A minibinder for the chemotaxis protein CheX

The target is the chemotaxis protein CheX from Pseudonocardiaceae, possibly a single domain of it.

Target sequence: MTEALPVPKQVRDVLSDLLGREVTVNITDPPSADQPVVAVYQHNDTKLAGVIGFTLQLAANTAAATGLVPPGGAEACVEDGELSPLLTDILGEVCNILTGLFNTAGGPHVKFHELHTDAGSVPSDARSHLASLGGRLDLTVDIGGYKGGTLSIVVPLI

Starting binder, the first reference: NEEEEEEEMSEEEAMEKIRNRFKKHEKKLPEGLSEEDEEELRRIEEEFEGATSVRSALFVFLKFISFINRVEYRRLNQ

Folding the sequences together gives this model.
């Protein structure tokens, strides 16, 4: 049994329902742009179950839309090159909610482990998977009223 | 432009949007929750009704979504 990847519709629906806004996703090639914001997911035995990488712009705008923070607040984070403490907290909860994208009937239980908002803090196994070519779904994400970016979901090949 | 119009959202308007999100997701709960899940739901609902700020209401809403996901996961794996 391999780790399951969600389909694009599942990602769109989860985000749209959570944000209360229109969300559009499109499959794209693995991104050349940096994805410094990384959510790590693990099985109960602490082995890596998957990772989600976000461009800074998408991370900031997703958190802002969730928290009803004006788009200018997300723009400020992008200009600063880092998420604010508030948007980090919101995004951490969003990533906990996104755990459902990895949990399928009959599969091993998956838990959200940690959100990394600084590329230098990302564990080496997570970084290696984000750089790999297997077991991935890469999306452009557009959020109504906010700016978008890219989201990558990567699972270990077994 | 549209960004400036959203910056004019009042705290009252933001609270109402969060309440509407909560109500929408509440309709997704299945019947027949366990006693433990019913108790947790009551605590979440009480915490939400007692929230007095946009930030506190938001985080209770996110906690509620996490709760729904756990219930759904258990039903899929029974």
């Amino acid at each position: 049994m391999t780790e399951a990847l969600p389909v694009p519709k599942q990602v769109r629906d989860v985000l749209s329902d959570l944000l209360g806004r229109e969300v559009t996703v499109n499959i794209t090639d693995p991104p050349s742009a940096d994805q410094p914001v990384v959510a790590v997911y693990q099985h109960n035995d602490t082995k890596l179950a998957g990772v989600i990488g976000f461009t800074l712009q998408l991370a900031a705008n997703t958190a802002a839309a969730t928290g009803l923070v004006p788009p200018g607040g997300a723009e400020a984070c992008v200009e600063d090159g880092e998420l604010s403490p508030l948007l980090t907290d919101i995004l951490g909860e969003v990533c906990n909610i996104l755990t459902g994208l990895f949990n399928t009937a009959g599969g091993p239980h998956v838990k959200f482990h940690e959100l990394h908002t600084d590329a230098g803090s990302v564990p080496s196994d997570a970084r290696s998977h984000l750089a790999s070519l297997g077991g991935r779904l890469d999306l452009t994400v557009d959020i109504g009223g906010y700016k978008g970016g890219t989201l990558s979901i990567v699972v270990p090949l077994i | 432009n549209e960004e400036e119009e959203e910056e004019e959202m009042s705290e009252e308007e933001a609270m109402e949007k969060i309440r509407n999100r909560f109500k929408k997701h509440e309709k997704k709960l299945p019947e027949g929750l366990s006693e433990e899940d019913e108790e947790e739901l009551r605590r979440i609902e009480e915490e939400f009704e007692g929230a007095t700020s946009v930030r506190s209401a938001l985080f209770v809403f996110l906690k509620f979504i996490s709760f729904i996901n756990r219930v759904e996961y258990r039903r899929l794996n029974q």

Structures and outcomes alike are computed: whether each edit helps or hurts binding is a model's prediction, and no experiment has checked it.

Can R21S + F61M + Y73S + L76F be regarded as beneficial for engagement of the target? No, the combination is predicted to be strongly detrimental, and the reference stays. In the reference, R21 on the binder's helix 1 hydrogen-bonds to the backbone of target L19, A65 and T66 and lies against L68. On helix 3, F61 covers target L18, Y73 touches N103 and H109, and L76 sits near A105. The model finds no dependable placement for the variant, so its new contacts can't be read. Serine is probably too short to replace arginine's reach, but four edits share the result.

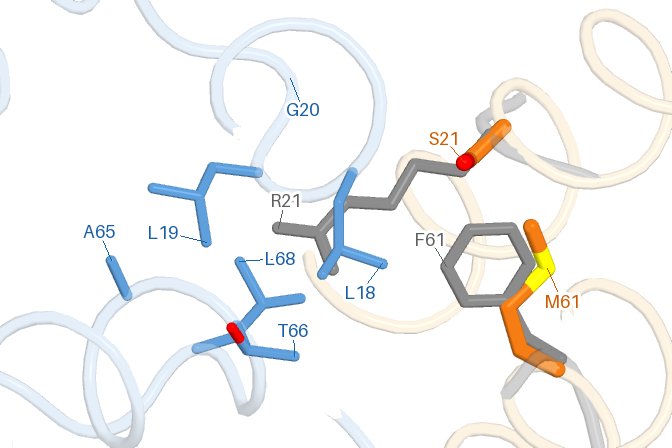
R21S and F61M, laid onto the earlier design's pose, near target residues L18, L19, G20, A65, T66 and L68. Here and below, any dashes link polar atoms that lie close in one sampled model; the text counts only contacts that most of the models share.

Is the E6D + L58P + L62V + Y73F variant going to bind the target worse? Yes, much worse by prediction, so the reference is unchanged. Binder L58 and L62 are greasy helix 3 residues: L58 meets target G67 and I90, while L62 meets T66, E93 and I97. Y73 contacts N103 and H109, and E6, in a loop, only grazes P71. The variant's pose is too uncertain to show what replaces these contacts. Proline tends to disrupt helices, so L58P is a plausible culprit, though nothing here isolates it.

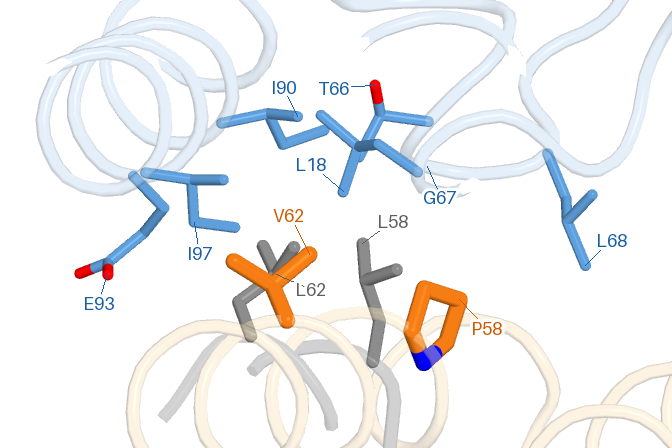
L62V and L58P, near target residues L18, T66, G67, L68, I90, E93 and I97.

If you have time, could you check for me whether R55S gives the target a stronger partner than the reference? No, a weaker one, according to the prediction, and R55 is kept. This binder residue is on helix 3, where its long side chain lies against target L86. S55 makes no lasting contact with the target. The likely reason is size: serine is too short to cover the leucine. As the only edit, it makes a fair test of this position.

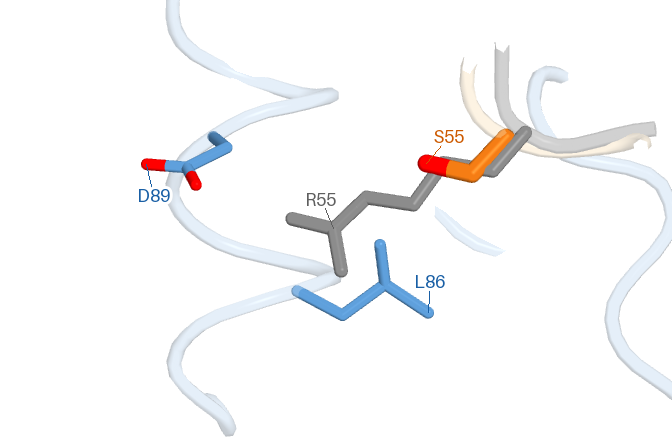
R55S, near target residues L86 and D89.

Tighter or looser binding after R21Q + R55L + F59W + L76F? Looser, and by a large predicted margin, so none of the four is carried forward. Here the pose is readable. Binder R21 gives up its hydrogen bonds to the backbone of target L19, A65 and T66, and Q21 bonds to the backbone of D17 instead. L55 only skims L86, and F76 stays at the edge of A105. W59 keeps F59's contacts with D89, I90 and E93, and binder E7 newly touches P71. Glutamine is shorter than arginine and uncharged, which may explain the lost bonds, but the edits' shares can't be separated.

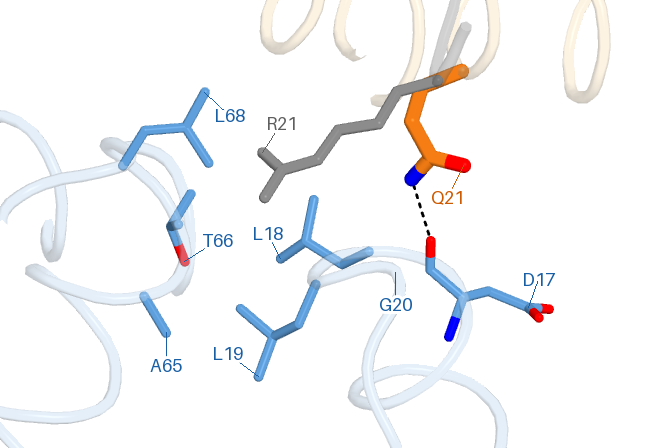
R21Q, near target residues D17, L18, L19, G20, A65, T66 and L68.

Can R55Y + F61L + L62I + I65Q be regarded as beneficial for engagement of the target? No, it is predicted to be highly detrimental, and the reference holds. All four positions are on the binder's helix 3. In the reference R55 covers target L86, F61 covers L18, L62 lies against T66, E93 and I97, and I65 also meets I97. The variant gives no trustworthy pose, so its contacts are unknown. I65Q puts a polar group where a greasy one met isoleucine, a poor match on general grounds, but the blame can't be assigned.

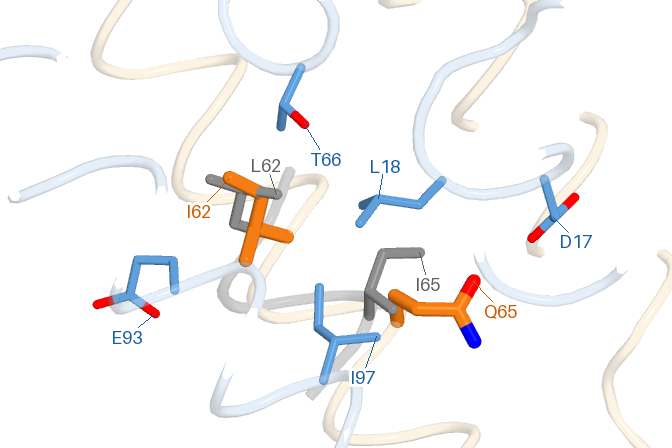
L62I and I65Q, near target residues D17, L18, T66, E93 and I97.

Is the K17S + R21Y + L62V + L76I variant going to bind the target worse? Yes, far worse in the model's estimate, and the reference remains. On helix 1, binder K17 rests on target L68, and R21 holds the backbone of L19, A65 and T66. On helix 3, L62 fills in against T66, E93 and I97, with L76 close to A105. Once again the modelled complex is too unsure to read. Tyrosine lacks arginine's positive charge and valine is smaller than leucine; either could matter, but neither is tested alone.

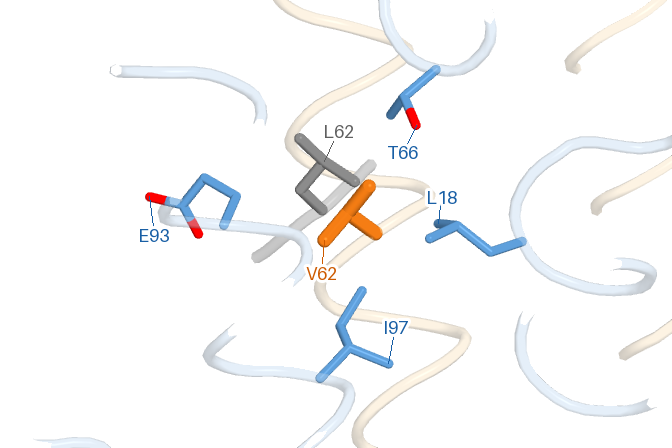
L62V, near target residues L18, T66, E93 and I97.

If you have time, could you check for me whether F61Y gives the target a stronger partner than the reference? Yes, a stronger partner, by prediction, and Y61 joins the reference. On the binder's helix 3, F61 simply lies against target L18. Y61 keeps that contact and adds hydrogen bonds to the backbone of D17 and L18, while binder R21 also comes to rest on L19. The natural inference is that tyrosine keeps the aromatic ring and brings a hydroxyl that can bond to the exposed backbone. This is a single edit, so the gain belongs to it.

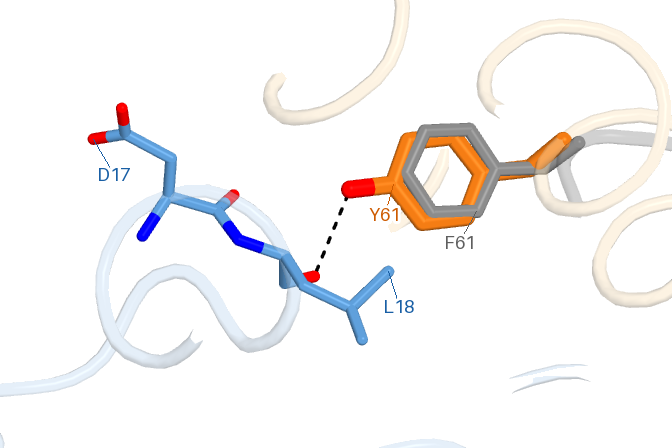
F61Y, near target residues D17 and L18.

Tighter or looser binding after H25N + L58G + Y61V + N69V? Looser, with a large predicted loss, so the reference keeps Y61 and the other three residues. Binder H25, on helix 1, bonds to the backbone of target D17 and lies against it. On helix 3, L58 covers T66, G67 and I90, Y61 bonds to the backbone of D17 and L18, and N69 bonds to the backbone of I97. No reliable pose shows what becomes of them. Glycine has no side chain to cover the target, and valine can't make side-chain hydrogen bonds, so several losses may add up.

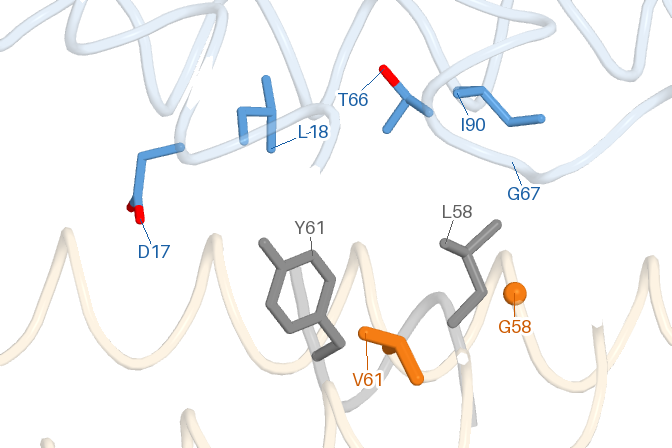
L58G and Y61V, near target residues D17, L18, T66, G67 and I90.

Can R21P + L62F + L76A + N77R be regarded as beneficial for engagement of the target? No, the computed effect is severely detrimental, and nothing is carried forward. Binder R21 bonds to the backbone of target L19, A65 and T66 from helix 1. On helix 3, L62 sits against T66, E93 and I97, L76 covers A105, and N77 lies loosely by T104, G106 and G107. The variant has no settled pose. Proline in a helix is a likely source of trouble, and it also removes arginine's bonding group, but the other edits may contribute.

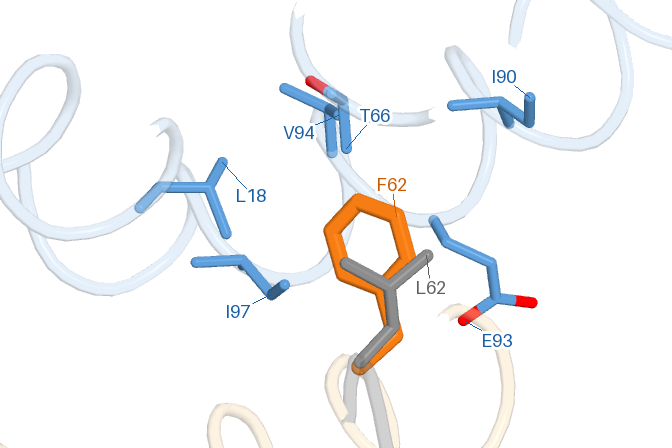
L62F, laid onto the earlier design's pose, near target residues L18, T66, I90, E93, V94 and I97.

Is the R21V + H25M + L58F + N77R variant going to bind the target worse? Yes, a great deal worse as predicted, and the reference stands. R21 and H25, both on the binder's helix 1, hydrogen-bond to target backbone: R21 at L19, A65 and T66, H25 at D17. L58 on helix 3 covers T66, G67 and I90, and N77 is only loosely placed. The new contacts can't be trusted. Valine cannot replace arginine's hydrogen bonds, which may be part of the story, yet the larger F58 could equally matter.

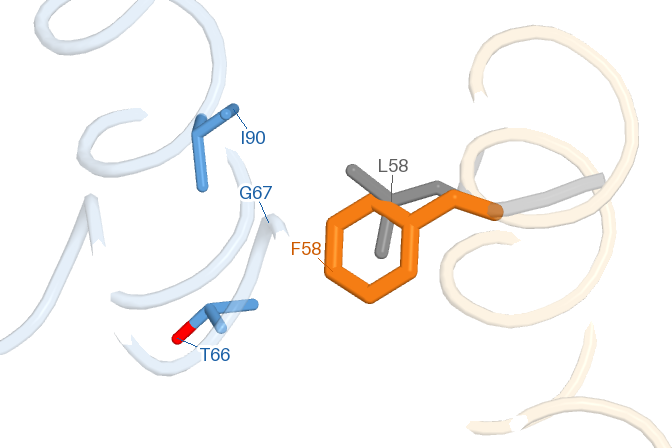
L58F, laid onto the earlier design's pose, near target residues T66, G67 and I90.

If you have time, could you check for me whether R21Y + Y61E + I65T + N69G gives the target a stronger partner than the reference? No, a much weaker one is expected, so the reference is untouched. Three of these binder residues, R21, Y61 and N69, hydrogen-bond to target backbone: at L19, A65 and T66, at D17 and L18, and at I97 respectively. I65 adds greasy contact with I97. The model can't place the variant firmly. Y61E brings a negative charge close to target D17, also negative, which probably doesn't help; the cause remains shared.

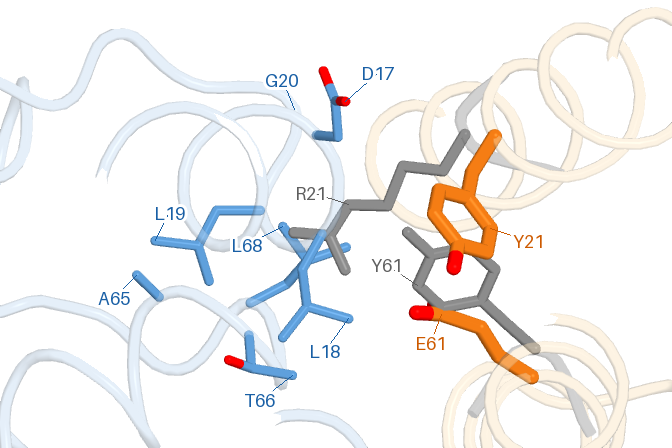
R21Y and Y61E, laid onto the earlier design's pose, near target residues D17, L18, L19, G20, A65, T66 and L68.

Tighter or looser binding after K28Y + R55K + Y61W + Y73F? Looser, by a wide margin in the prediction, and all four reference residues stay. Binder K28, on helix 1, forms a salt bridge with target D17. On helix 3, R55 hovers near L86 and D89, Y61 bonds to the backbone of D17 and L18, and Y73 touches N103 and H109, with a hydrogen bond to H109. The variant's contacts are unreadable. K28Y removes the positive charge facing D17, a reasonable suspect among four.

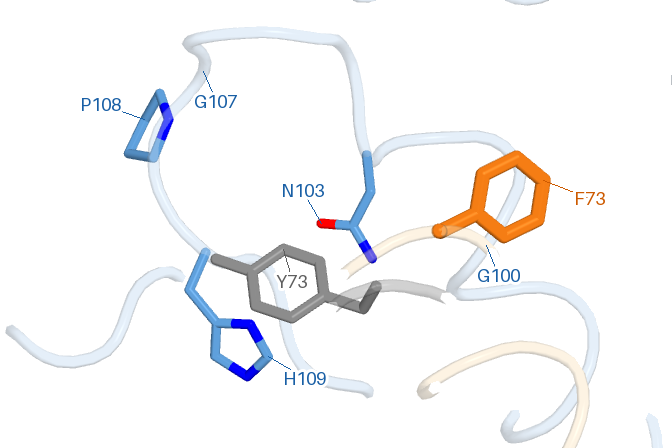
Y73F, near target residues G100, N103, G107, P108 and H109.

Can R21E + L62V + S66A + N69S be regarded as beneficial for engagement of the target? No, it is strongly detrimental by prediction, and the reference is kept. Binder R21 serves the backbone of target L19, A65 and T66 from helix 1. Along helix 3, L62 meets T66, E93 and I97, S66 hydrogen-bonds to N96, and N69 bonds to the backbone of I97. No clear pose emerges to show the replacements. R21E reverses a charge and S66A removes a hydrogen-bonding group, but the contacts don't say which edit costs most.

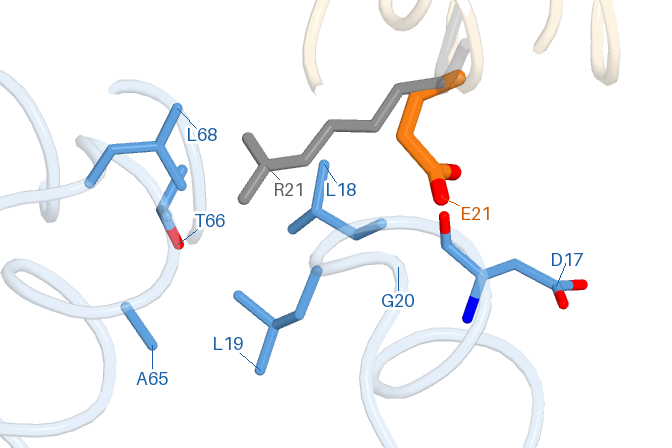
R21E, laid onto the earlier design's pose, near target residues D17, L18, L19, G20, A65, T66 and L68.

Is the R21F + H25N + K28Y + F59M variant going to bind the target worse? Yes, far worse, the model predicts, so none of these edits enters the reference. R21, H25 and K28 line the binder's helix 1: R21 bonds to the backbone of target L19, A65 and T66, H25 to the backbone of D17, and K28 pairs with D17's charge. F59, on helix 3, lies against D89, I90 and E93. The pose is again undetermined. Two positive charges disappear, a plausible loss near D17, though not one tested separately.

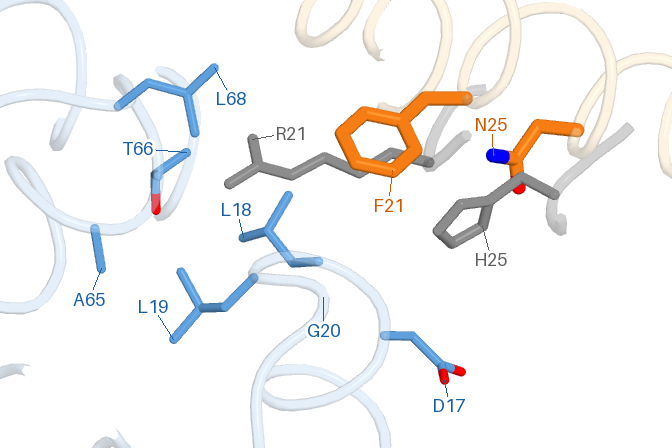
R21F and H25N, near target residues D17, L18, L19, G20, A65, T66 and L68.

If you have time, could you check for me whether K28R + R55K + I65D + N69Y gives the target a stronger partner than the reference? No, a far weaker one by prediction, and the reference holds. This pose can be read. Binder R28 loses K28's salt bridge and merely nears target D17, while K55 stays marginal at L86. D65 still touches I97, and Y69 trades N69's backbone bond for contact with V14 and I97. H25's bond to D17 and L58's contact with T66 also go. Burying a charged aspartate against isoleucine is probably unfavourable, but the edits come as a set.

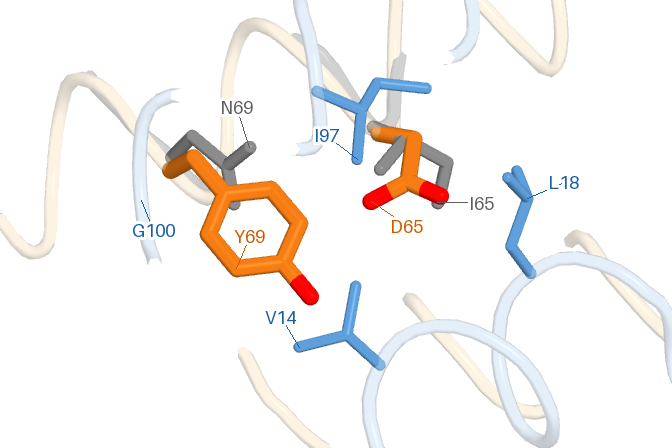
N69Y and I65D, near target residues V14, L18, I97 and G100.

Tighter or looser binding after E6V + H25N + I65M + S66I? Tighter, by prediction, and all four edits join Y61 in the reference. On the binder's helix 3, M65 keeps I65's contact with target I97 and adds L18, while I66 swaps S66's hydrogen bond to N96 for contact with N96 and I97. On helix 1, N25 keeps H25's bond to the backbone of D17 but not its packing there, and K28 now lies against D17. Residue 6, in a loop, has no lasting contact before or after. Added greasy surface beside L18 and I97 may explain the gain, which belongs to the group.

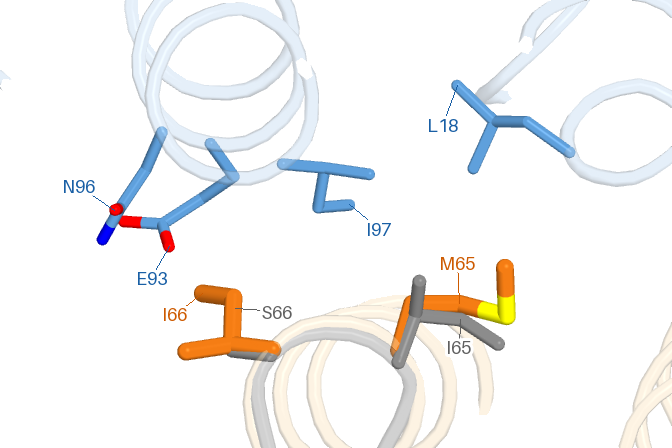
S66I and I65M, near target residues L18, E93, N96 and I97.

Can E2N be regarded as beneficial for engagement of the target? No, it is predicted to be inconsequential, and the reference keeps E2. This residue is in a loop at the start of the binder, and neither glutamate nor asparagine holds any steady contact with the target. Removing a negative charge that far from the interface would be expected to change little.

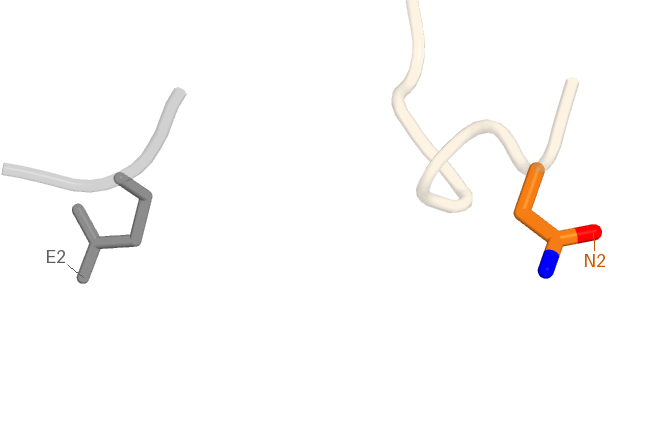
E2N, with the old binder laid onto the new pose and no target residue close enough to be drawn.

Is the L76M variant going to bind the target worse? No, about equally, on the model's reckoning, and L76 stays in the reference. Near the end of the binder's helix 3, L76 covers target A105. M76 still does so and also reaches N103 and T104, but binder E8 loses its contact with P70. Both side chains are greasy and similar in size, which fits an even result.

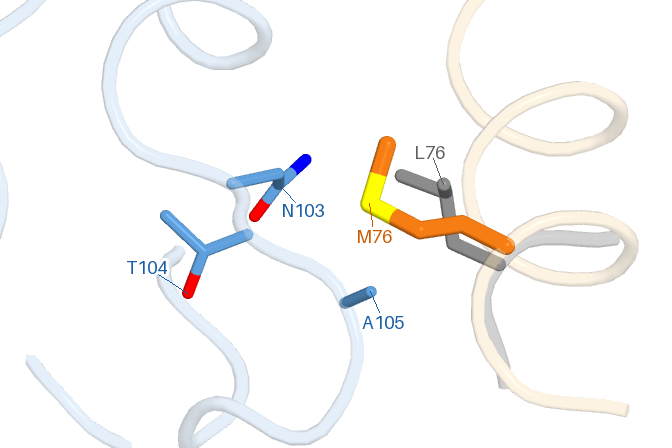
L76M, near target residues N103, T104 and A105.

Which design is best overall? It is the one carrying E6V + H25N + F61Y + I65M + S66I, predicted to bind far better than the starting binder, with a confidently modelled interface.

Final sequence: NEEEEVEEMSEEEAMEKIRNRFKKNEKKLPEGLSEEDEEELRRIEEEFEGATSVRSALFVYLKFMIFINRVEYRRLNQ

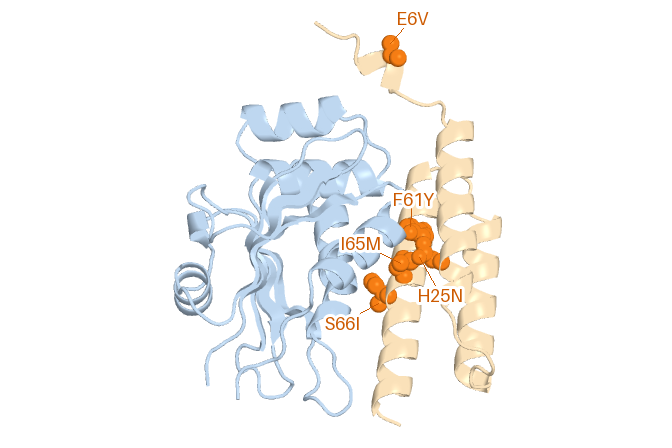
The whole final complex, with the target pale blue, the binder pale orange and the side chains that differ from the start as orange spheres.

What does this target want from a binder? The predictions favor two helices that combine greasy cover with side chains able to bond to exposed backbone. The clearest lesson is at binder position 61: tyrosine beats phenylalanine as a lone edit, covering target L18 while bonding to the backbone of D17 and L18. Position 55 is also tested alone, and there a long arginine over L86 is favored over a short serine.

Other lessons are less certain. R21 reaches the backbone of L19, A65 and T66, and every variant that replaces it does far worse, always alongside other edits. The same caution covers K28 facing D17, N69 at the backbone of I97, and L58 and L62 on the greasy patch around T66, I90 and I97. Keeping these residues is the safer choice. At 65 and 66, methionine and isoleucine suit the surface near L18 and I97 as part of a successful group, while glutamine, threonine or aspartate at 65 appear only in failing ones. Position 25 accepts asparagine in that same successful group, though H25N also occurs in two failures.

What is best avoided? The predictions give little reason to put proline in either helix, to place a charge against the greasy patch, or to shorten the side chains that reach across to the target. Changes at position 2, far from the interface, offer little, and at position 76 methionine does about as well as leucine.